The target is a dihydrofolate reductase from Betaproteobacteria, an enzyme that reduces dihydrofolate to tetrahydrofolate. The site addressed here combines two helical segments with neighboring loops and presents both hydrophobic and charged side chains. The binder is a 125-residue nanobody.

Target sequence: MSENNVIGIDNSLPWHLSGDLKRFKAITTGHQIVMGRKTYESIGKPLPNRVNFVLTRNSDLKIDGVHVISSLNDISDSDKKTFIIGGGEIYSQLIDSCDELLVTKIHREIHGDAFFPMIDASVWSLVDQSEKLNENDIEFSYLTYRKI

Starting nanobody sequence: QVQLQESGGGLVQAGGSLRLSCAASGRTSSIYATGWFRQAPGKEREFVATIGSSGGNIYYTDSVKGRFTISRDNAKNTVYLQMNSLKPDDTAVYYCAALGSALFAGDDDEYYAYWGQGTQVTVSS

Predicted complex (target, then binder):
């Protein structure tokens, strides 16, 4: 059975923590990823070893190596997980359709543009939290949320 | 839509210096960061250094800190890697690479969308 999951890469830092990027790759490899058109254009290529979906209202758009869709309902492979990888507009549109949120929490104040939507505690329950990790003097944890 | 061309490789004695250049052409406004990876014979390609398109956000792998300096000339759309105090272990093919997005800015080469052809650096003992 397929699951719709959000995996948030926290872009509040100008350089990803190496461990966080490795975790993202490990979790999403072999599965389906969904992103907005602007996010795809900024990446510049499909991510390898994953089925790449771009969500857009433009039904005429074609991209080599990418499945262009207008709705999550257009994804039919029930044997694979689906990960919503962003950006922020796509997170906001799709978070209510997801079963789990996989979040990297940076344990300090971060100044940046809109990254991950605010998590509504009346809707989402924290069901797992990693130990505190440290890389380059930045403390962080991996959190898993599930709908109540 | 972005092309990268390295130059400046060659043969140098240990303790010597080389300066690599990476000229970008095409849609250079789409570049978030430009950097260098290297691959020695029989080894995996490894991150060396990166610089953001604004000239900030500079990062180095530990083995080159203090010896290598990355810089850019915005007027020429060119990134430089000044390599000083070269060691035989620095021998590798050096690749210029560019990221289009902060989303995956890091030391994993699979997320870099644009690559040069590589330039050989050989450091003799």
């Amino acid at each position: 059975m397929s699951e719709n999951n959000v995996i948030g890469i926290d872009n509040s830092l100008p350089w990803h923590l190496s461990g966080d990027l490795k975790r993202f790759k490990a979790i999403t490899t072999g599965h389906q990823i969904v992103m907005g058109r602007k996010t795809y254009e900024s990446i510049g290529k499909p991510l390898p070893n994953r089925v790449n979906f771009v969500l857009t209202r433009n039904s005429d758009l074609k991209i080599d190596g990418v499945h262009v869709i207008s709705s999550l309902n257009d994804i039919s492979d029930s044997d694979k997980k689906t990960f919503i990888i962003g950006g922020g507009e796509i997170y906001s549109q799709l978070i209510d359709s997801c079963d789990e949120l996989l979040v990297t929490k940076i344990h300090r104040e971060i100044h940046g543009d809109a990254f991950f939507p605010m998590i509504d505690a009346s809707v989402w329950s924290l069901v797992d939290q990693s130990e505190k990790l440290n890389e380059n003097d930045i403390e962080f944890s991996y959190l898993t949320y599930r709908k109540i | 839509q972005v092309q990268l061309q390295e130059s400046g490789g060659g043969l140098v004695q240990a303790g010597g210096s080389l300066r690599l250049s990476c000229a970008a052409s095409g849609r250079t406004s789409s570049i978030y960061a430009t950097g260098w990876f290297r691959q020695a014979p029989g080894k995996e390609r490894e991150f060396v250094a990166t610089i953001g398109s604004s000239g900030g956000n500079i990062y180095y792998t530990d083995s080159v800190k203090g010896r290598f300096t990355i810089s850019r000339d915005n007027a020429k759309n060119t990134v430089y890697l000044q390599m000083n105090s070269l060691k035989p272990d620095d021998t590798a093919v050096y690749y210029c690479a560019a990221l289009g997005s902060a989303l995956f800015a890091g030391d994993d080469d699979e997320y870099y969308a644009y690559w040069g052809q590589g330039t050989q650096v050989t450091v003799s003992s």

Residues are numbered sequentially along each chain, not by an antibody scheme. All structures and binding effects described here are computed, and none is measured. Each trial alters the reference, the best design so far, which is initially the starting nanobody.

Trial 1 makes the replacement Y111L in CDR3, where the binder's tyrosine packs against the target's Leu21, Phe24 and Leu47. The variant is predicted to bind much worse and has no reliable placement on the target. Leucine is hydrophobic but may lack the reach and flat face that this patch requires.

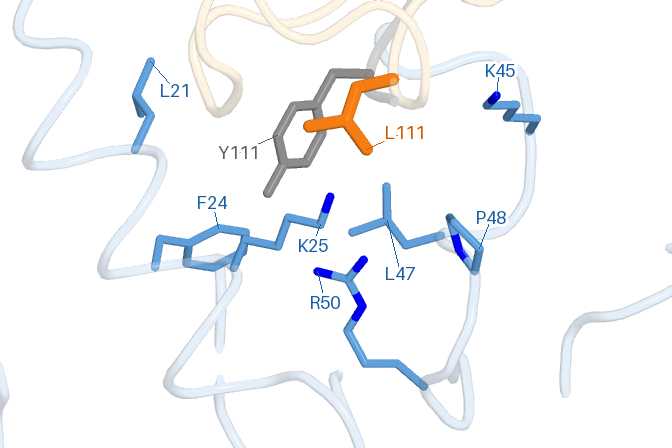
Y111L near the target's Leu21, Phe24 and Leu47, with the old side chain in gray, the new one in orange and target residues in blue. Dashes in these pictures mark polar contacts in a single prediction; some don't hold up in repeat predictions, and the text doesn't count them.

Trial 2 introduces G100R at a CDR3 glycine that only grazes the target's Ser42. This replacement is computed to be favorable and enters the reference. The arginine hydrogen-bonds to the backbone of the target's Glu41, a plausible source of the gain. Elsewhere, binder Phe104 adds packing on the target's Leu21, binder Ser101 rearranges its hydrogen bonding with Ser42, and binder Leu103 loses its backbone bond to His16.

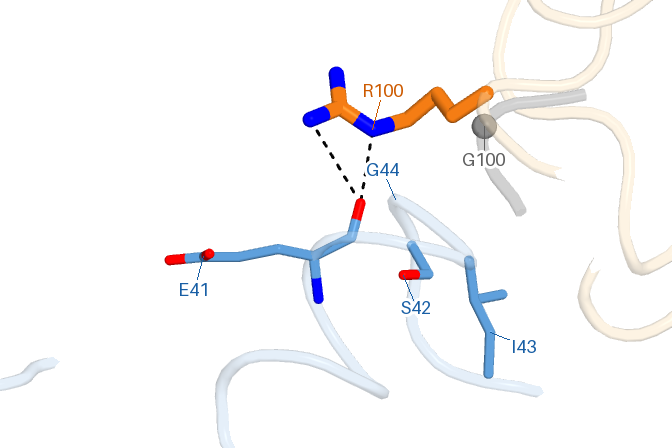
G100R beside the target's Glu41, Ser42, Ile43 and Gly44.

Trial 3 combines N57K in CDR2 with R100G and L103F in CDR3. In the reference, Asn57 rests on the target's Pro14, Arg100 bonds to Glu41, and Leu103 packs on Ile9 and Ser42. The set is predicted to be very harmful. No trustworthy pose emerges, and the loss cannot be assigned to one replacement.

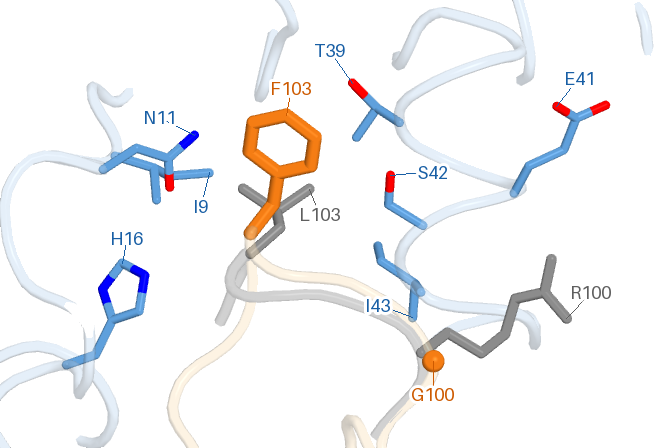
L103F and R100G overlaid on the reference pose, near the target's Ile9, Glu41 and Ser42.

Trial 4 applies R100G and L103F together with S101N, which replaces a serine that packs on the target's Ser42 and bonds to its backbone. The variant is predicted to bind worse. In a shifted pose, Gly100 and Asn101 both bond to the target's Ser42, Asn101 reaches Ile43, and Phe103 meets Phe24. However, binder Tyr32, Phe47 and Ala105 lose contacts with the target's Pro14, Trp15 and His16, respectively. These losses, and that of the arginine's bond, may outweigh the gains.

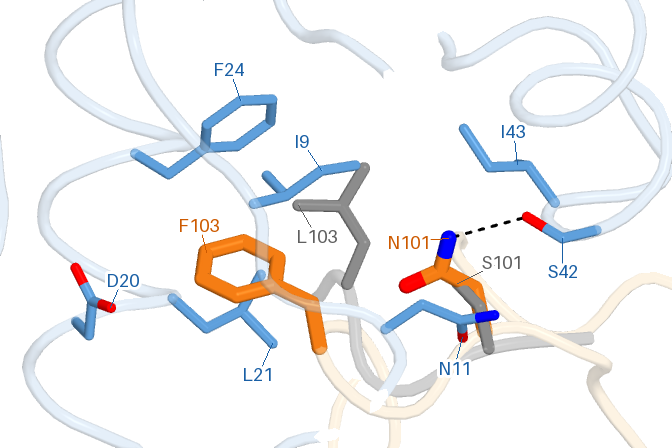
L103F and S101N near the target's Phe24, Ser42 and Ile43, with the reference binder overlaid on the new pose.

Trial 5 tests L103F alone, removing the leucine that lies against the target's Ile9 and Ser42. It is computed to be strongly unfavorable, and the binding mode becomes uncertain. The larger ring may fit poorly while the rest of the binder is unchanged.

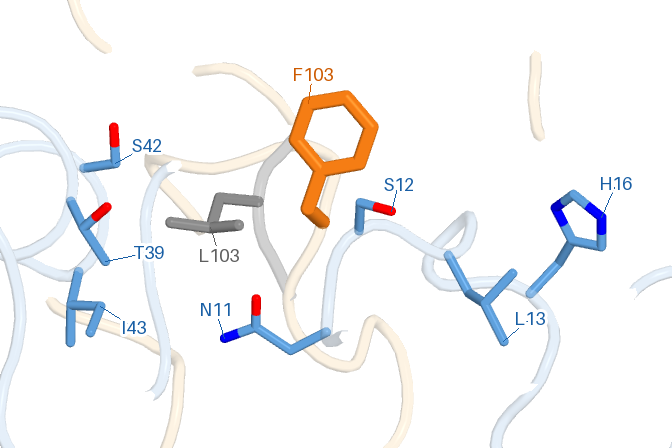
L103F near the target's Asn11, Thr39, Ser42 and Ile43.

Trial 6 pairs D108N with Y112H in CDR3. Asp108 lightly contacts the target's Leu21 and Lys25, and Tyr112 brushes Trp15 and Lys45. Predicted binding is far worse, with no dependable pose. Removing a negative charge near Lys25 could contribute, but such slight contacts do not explain so large a loss.

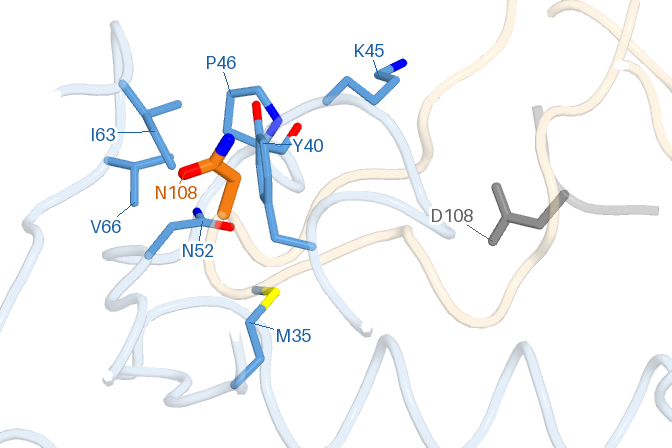
D108N overlaid on the reference pose, with the target's Tyr40, Lys45 and Pro46 among the residues drawn.

Trial 7 makes R100H, G106Q and D107L in CDR3. Arg100 bonds to the target's Glu41, Gly106 skims Trp15, His16 and Leu21, and Asp107 bonds to Ser18. Together the replacements are predicted to be very harmful, leaving the complex poorly defined. Lost hydrogen bonds and reduced loop flexibility are both possible causes.

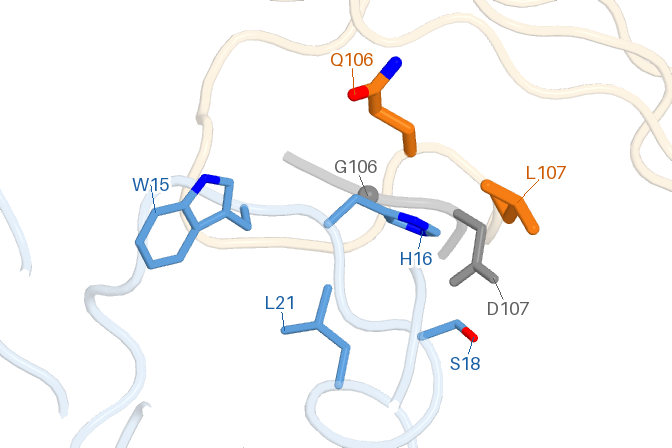
D107L and G106Q near the target's Trp15, His16, Ser18 and Leu21.

Trial 8 combines S101T, A105L and Y111D. Ser101 contacts the target's Ser42, Ala105 shares a backbone hydrogen bond with His16, and Tyr111 now packs on Leu47. This variant is predicted to bind much worse and cannot be placed with confidence. A carboxylate at position 111 would suit the hydrophobic patch poorly, although its effect is not isolated.

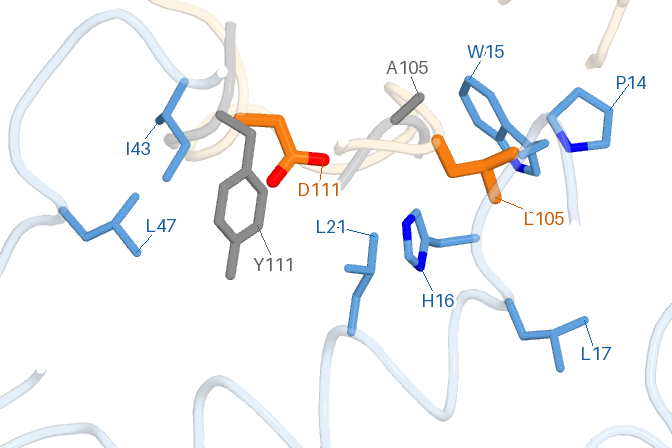
A105L and Y111D overlaid on the reference pose, near the target's Trp15, His16 and Leu47.

Trial 9 introduces S101L, D108N and A113Q. Besides Ser101 at the target's Ser42, these affect Asp108 near Lys25 and Ala113, which sits loosely against Ile43, Gly44 and Lys45. The combination is computed to be highly unfavorable, again without a credible pose. Leucine cannot form side-chain hydrogen bonds, but either of the other replacements could also be responsible.

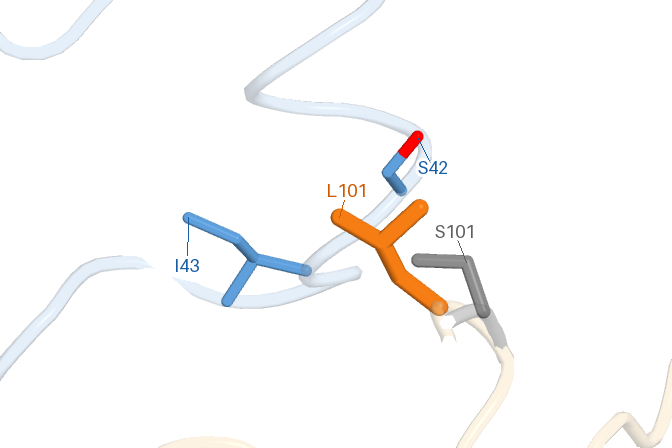
S101L overlaid on the reference pose, beside the target's Ser42 and Ile43.

Trial 10 enlarges two small CDR3 residues through A102L and G106M. Both lie marginally against the target's His16, and Gly106 also approaches Trp15 and Leu21. The pair is predicted to be very harmful, and the binder finds no convincing position. The loop may need small residues here to hold its shape or fit the site.

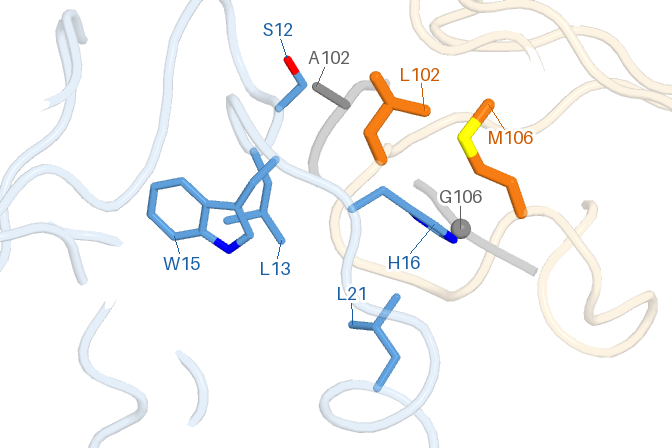
G106M and A102L near the target's Trp15, His16 and Leu21.

Trial 11 joins Y59I in CDR2 with F104Y in CDR3. Tyr59 packs on the target's Trp15, while Phe104 sits among Ile9, Leu21, Phe24 and Ile43 and bonds to His16 through its backbone. The design is predicted to bind far worse, with an unresolved pose. Burying a hydroxyl among nonpolar residues may be costly, as may removing the ring beside Trp15.

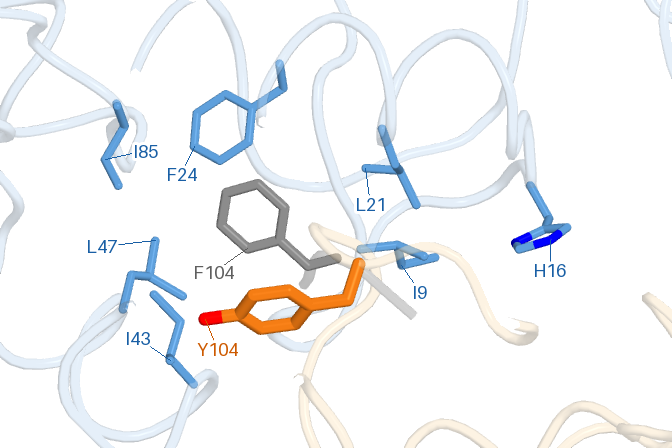
F104Y among the target's Ile9, Leu21, Phe24 and Ile43.

Trial 12 examines N57K alone, at the asparagine resting on the target's Pro14. The replacement is computed to be strongly unfavorable and yields no reliable complex. A long, charged side chain may be hard to accommodate while this position lies against the proline.

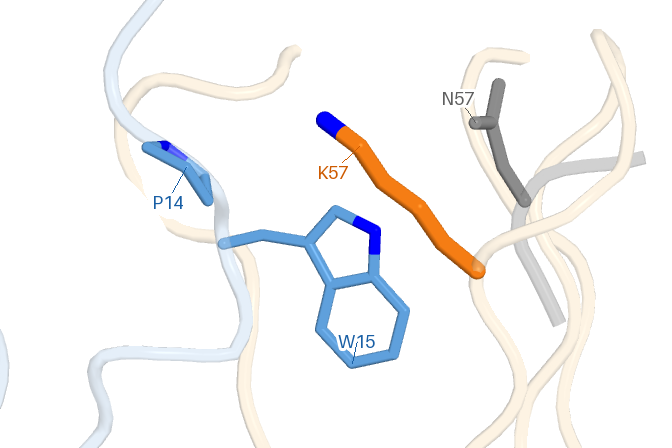
N57K beside the target's Pro14 and Trp15.

Trial 13 makes F104S, removing the ring enclosed by the target's Ile9, Leu21, Phe24 and Ile43. This change is predicted to be very harmful, and no well-defined pose remains. Serine is too small and polar to fill the pocket, which suggests that the phenylalanine anchors the loop.

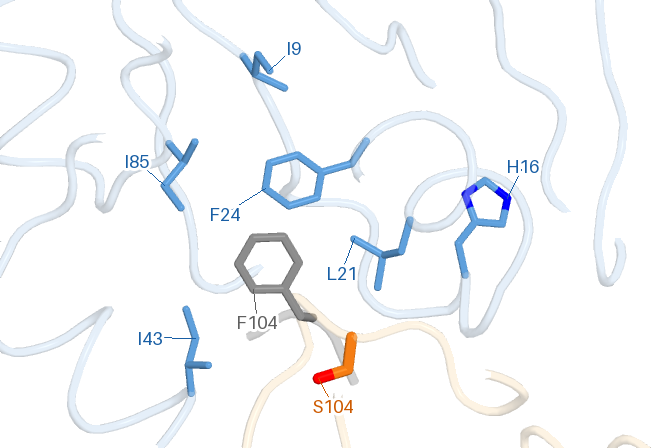
F104S among the target's Ile9, Leu21, Phe24 and Ile43.

Trial 14 combines G52I, L103F and Y111F. Gly52 in CDR2 has no consistent target contact, Leu103 packs on the target's Ile9 and Ser42, and Tyr111 packs on Leu47. The variant is predicted to bind better and becomes the reference. Ile52 now meets the target's Trp15, Phe103 packs on Asn11, Thr39 and Ile43, and Phe111 spans Leu21, Phe24 and Leu47. Broader hydrophobic packing is a likely reason. Because L103F alone is predicted to be harmful, its acceptance apparently depends on one or both of the accompanying replacements.

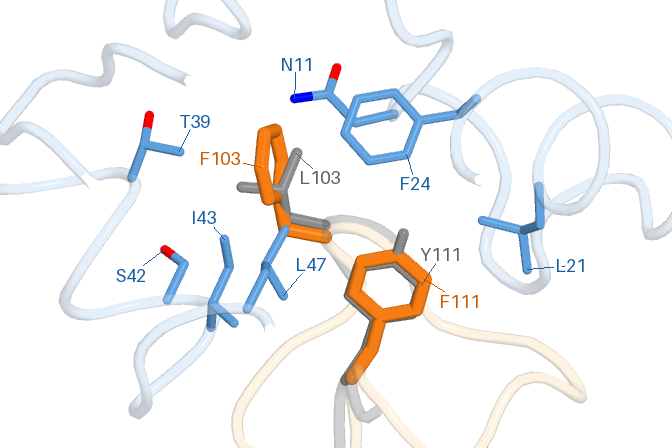
L103F and Y111F near the target's Leu21, Phe24, Thr39, Ile43 and Leu47.

Trial 15 pairs N57K with S101N. Asn57 no longer has a steady target contact, while Ser101 still packs on the target's Ser42 and bonds to its backbone. The pair is computed to be favorable, and both replacements join the reference. Asn101 bonds to the target's Ser42 through backbone and side chain and packs on Ile43, whereas Lys57 only grazes His16.

The pose shifts, moving binder Phe103 from the target's Thr39 onto Ile9, Leu21 and Phe24, while binder Tyr32 and Arg100 lose contacts with Pro14 and Gly44, respectively. The contacts point to Asn101 and the reseated ring as contributors, though neither replacement is isolated here. Lysine may now be tolerated because position 57 has already left Pro14.

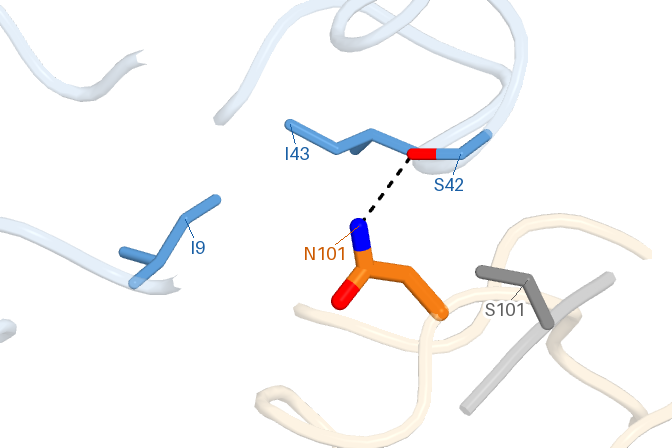
S101N near the target's Ile9, Ser42 and Ile43.

Trial 16 makes E110I in CDR3. The glutamate forms salt bridges with the target's Lys25 and Arg50, packs on Lys25 and Pro48, and bonds to Lys45 through its backbone. The variant is predicted to bind much worse. Isoleucine keeps the packing and the backbone bond but loses the salt bridges, which suggests that the charge is what matters. The pose also shifts, and binder Asn101 loses its backbone pairing with the target's Ser42 and its packing on Ile43.

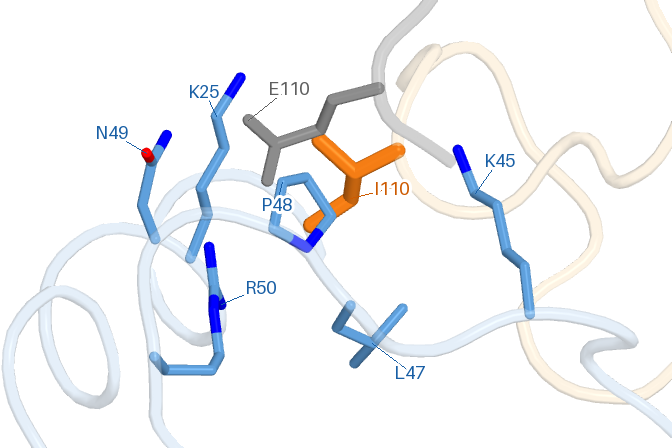
E110I near the target's Lys25, Lys45, Pro48 and Arg50.

The best design is the reference from trial 15, carrying G52I, N57K, G100R, S101N, L103F and Y111F. It is predicted to bind far better than the starting nanobody, and its interface is modelled with confidence.

Final nanobody sequence: QVQLQESGGGLVQAGGSLRLSCAASGRTSSIYATGWFRQAPGKEREFVATIISSGGKIYYTDSVKGRFTISRDNAKNTVYLQMNSLKPDDTAVYYCAALRNAFFAGDDDEFYAYWGQGTQVTVSS

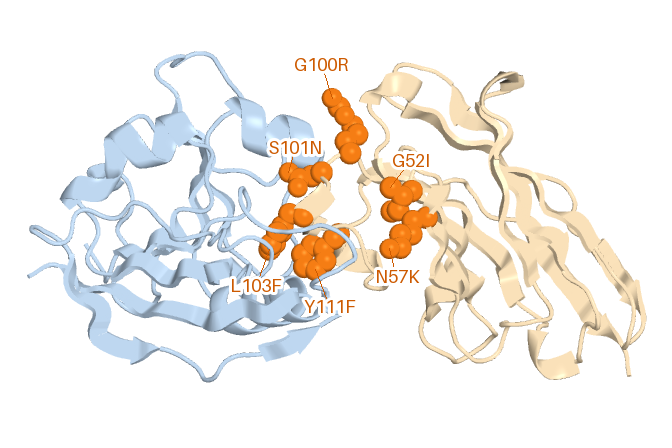
The final complex, with the target in pale blue, the binder in pale orange and side chains that differ from the start as orange spheres.

For this target, the predictions favor an aromatic CDR3 core bordered by polar contacts. Binder Phe103 and Phe104 cover the target's Ile9, Leu21 and Phe24, with Phe104 extending to Ile43 and Leu47, and binder Phe111 packs on Leu21, Lys25 and Leu47. At one edge, binder Glu110 supplies negative charge to the target's Lys25 and Arg50, joined at Lys25 by Asp108. At another, binder Asn101 hydrogen-bonds to the target's Ser42, while Tyr59 in CDR2 rests on Trp15. Arginine is preferred to glycine at position 100, although it is not among the main contacts of the final pose.

The predictions disfavor a small polar residue at position 104, loss of the ring at 111 and loss of the charge at 110. On the weaker evidence of combined replacements, they also disfavor bulk at 102 and 106 and neutralizing 108. Phe103 and Lys57 are each predicted to be harmful when introduced alone into an earlier reference, so they are supported only in the company of the other retained replacements.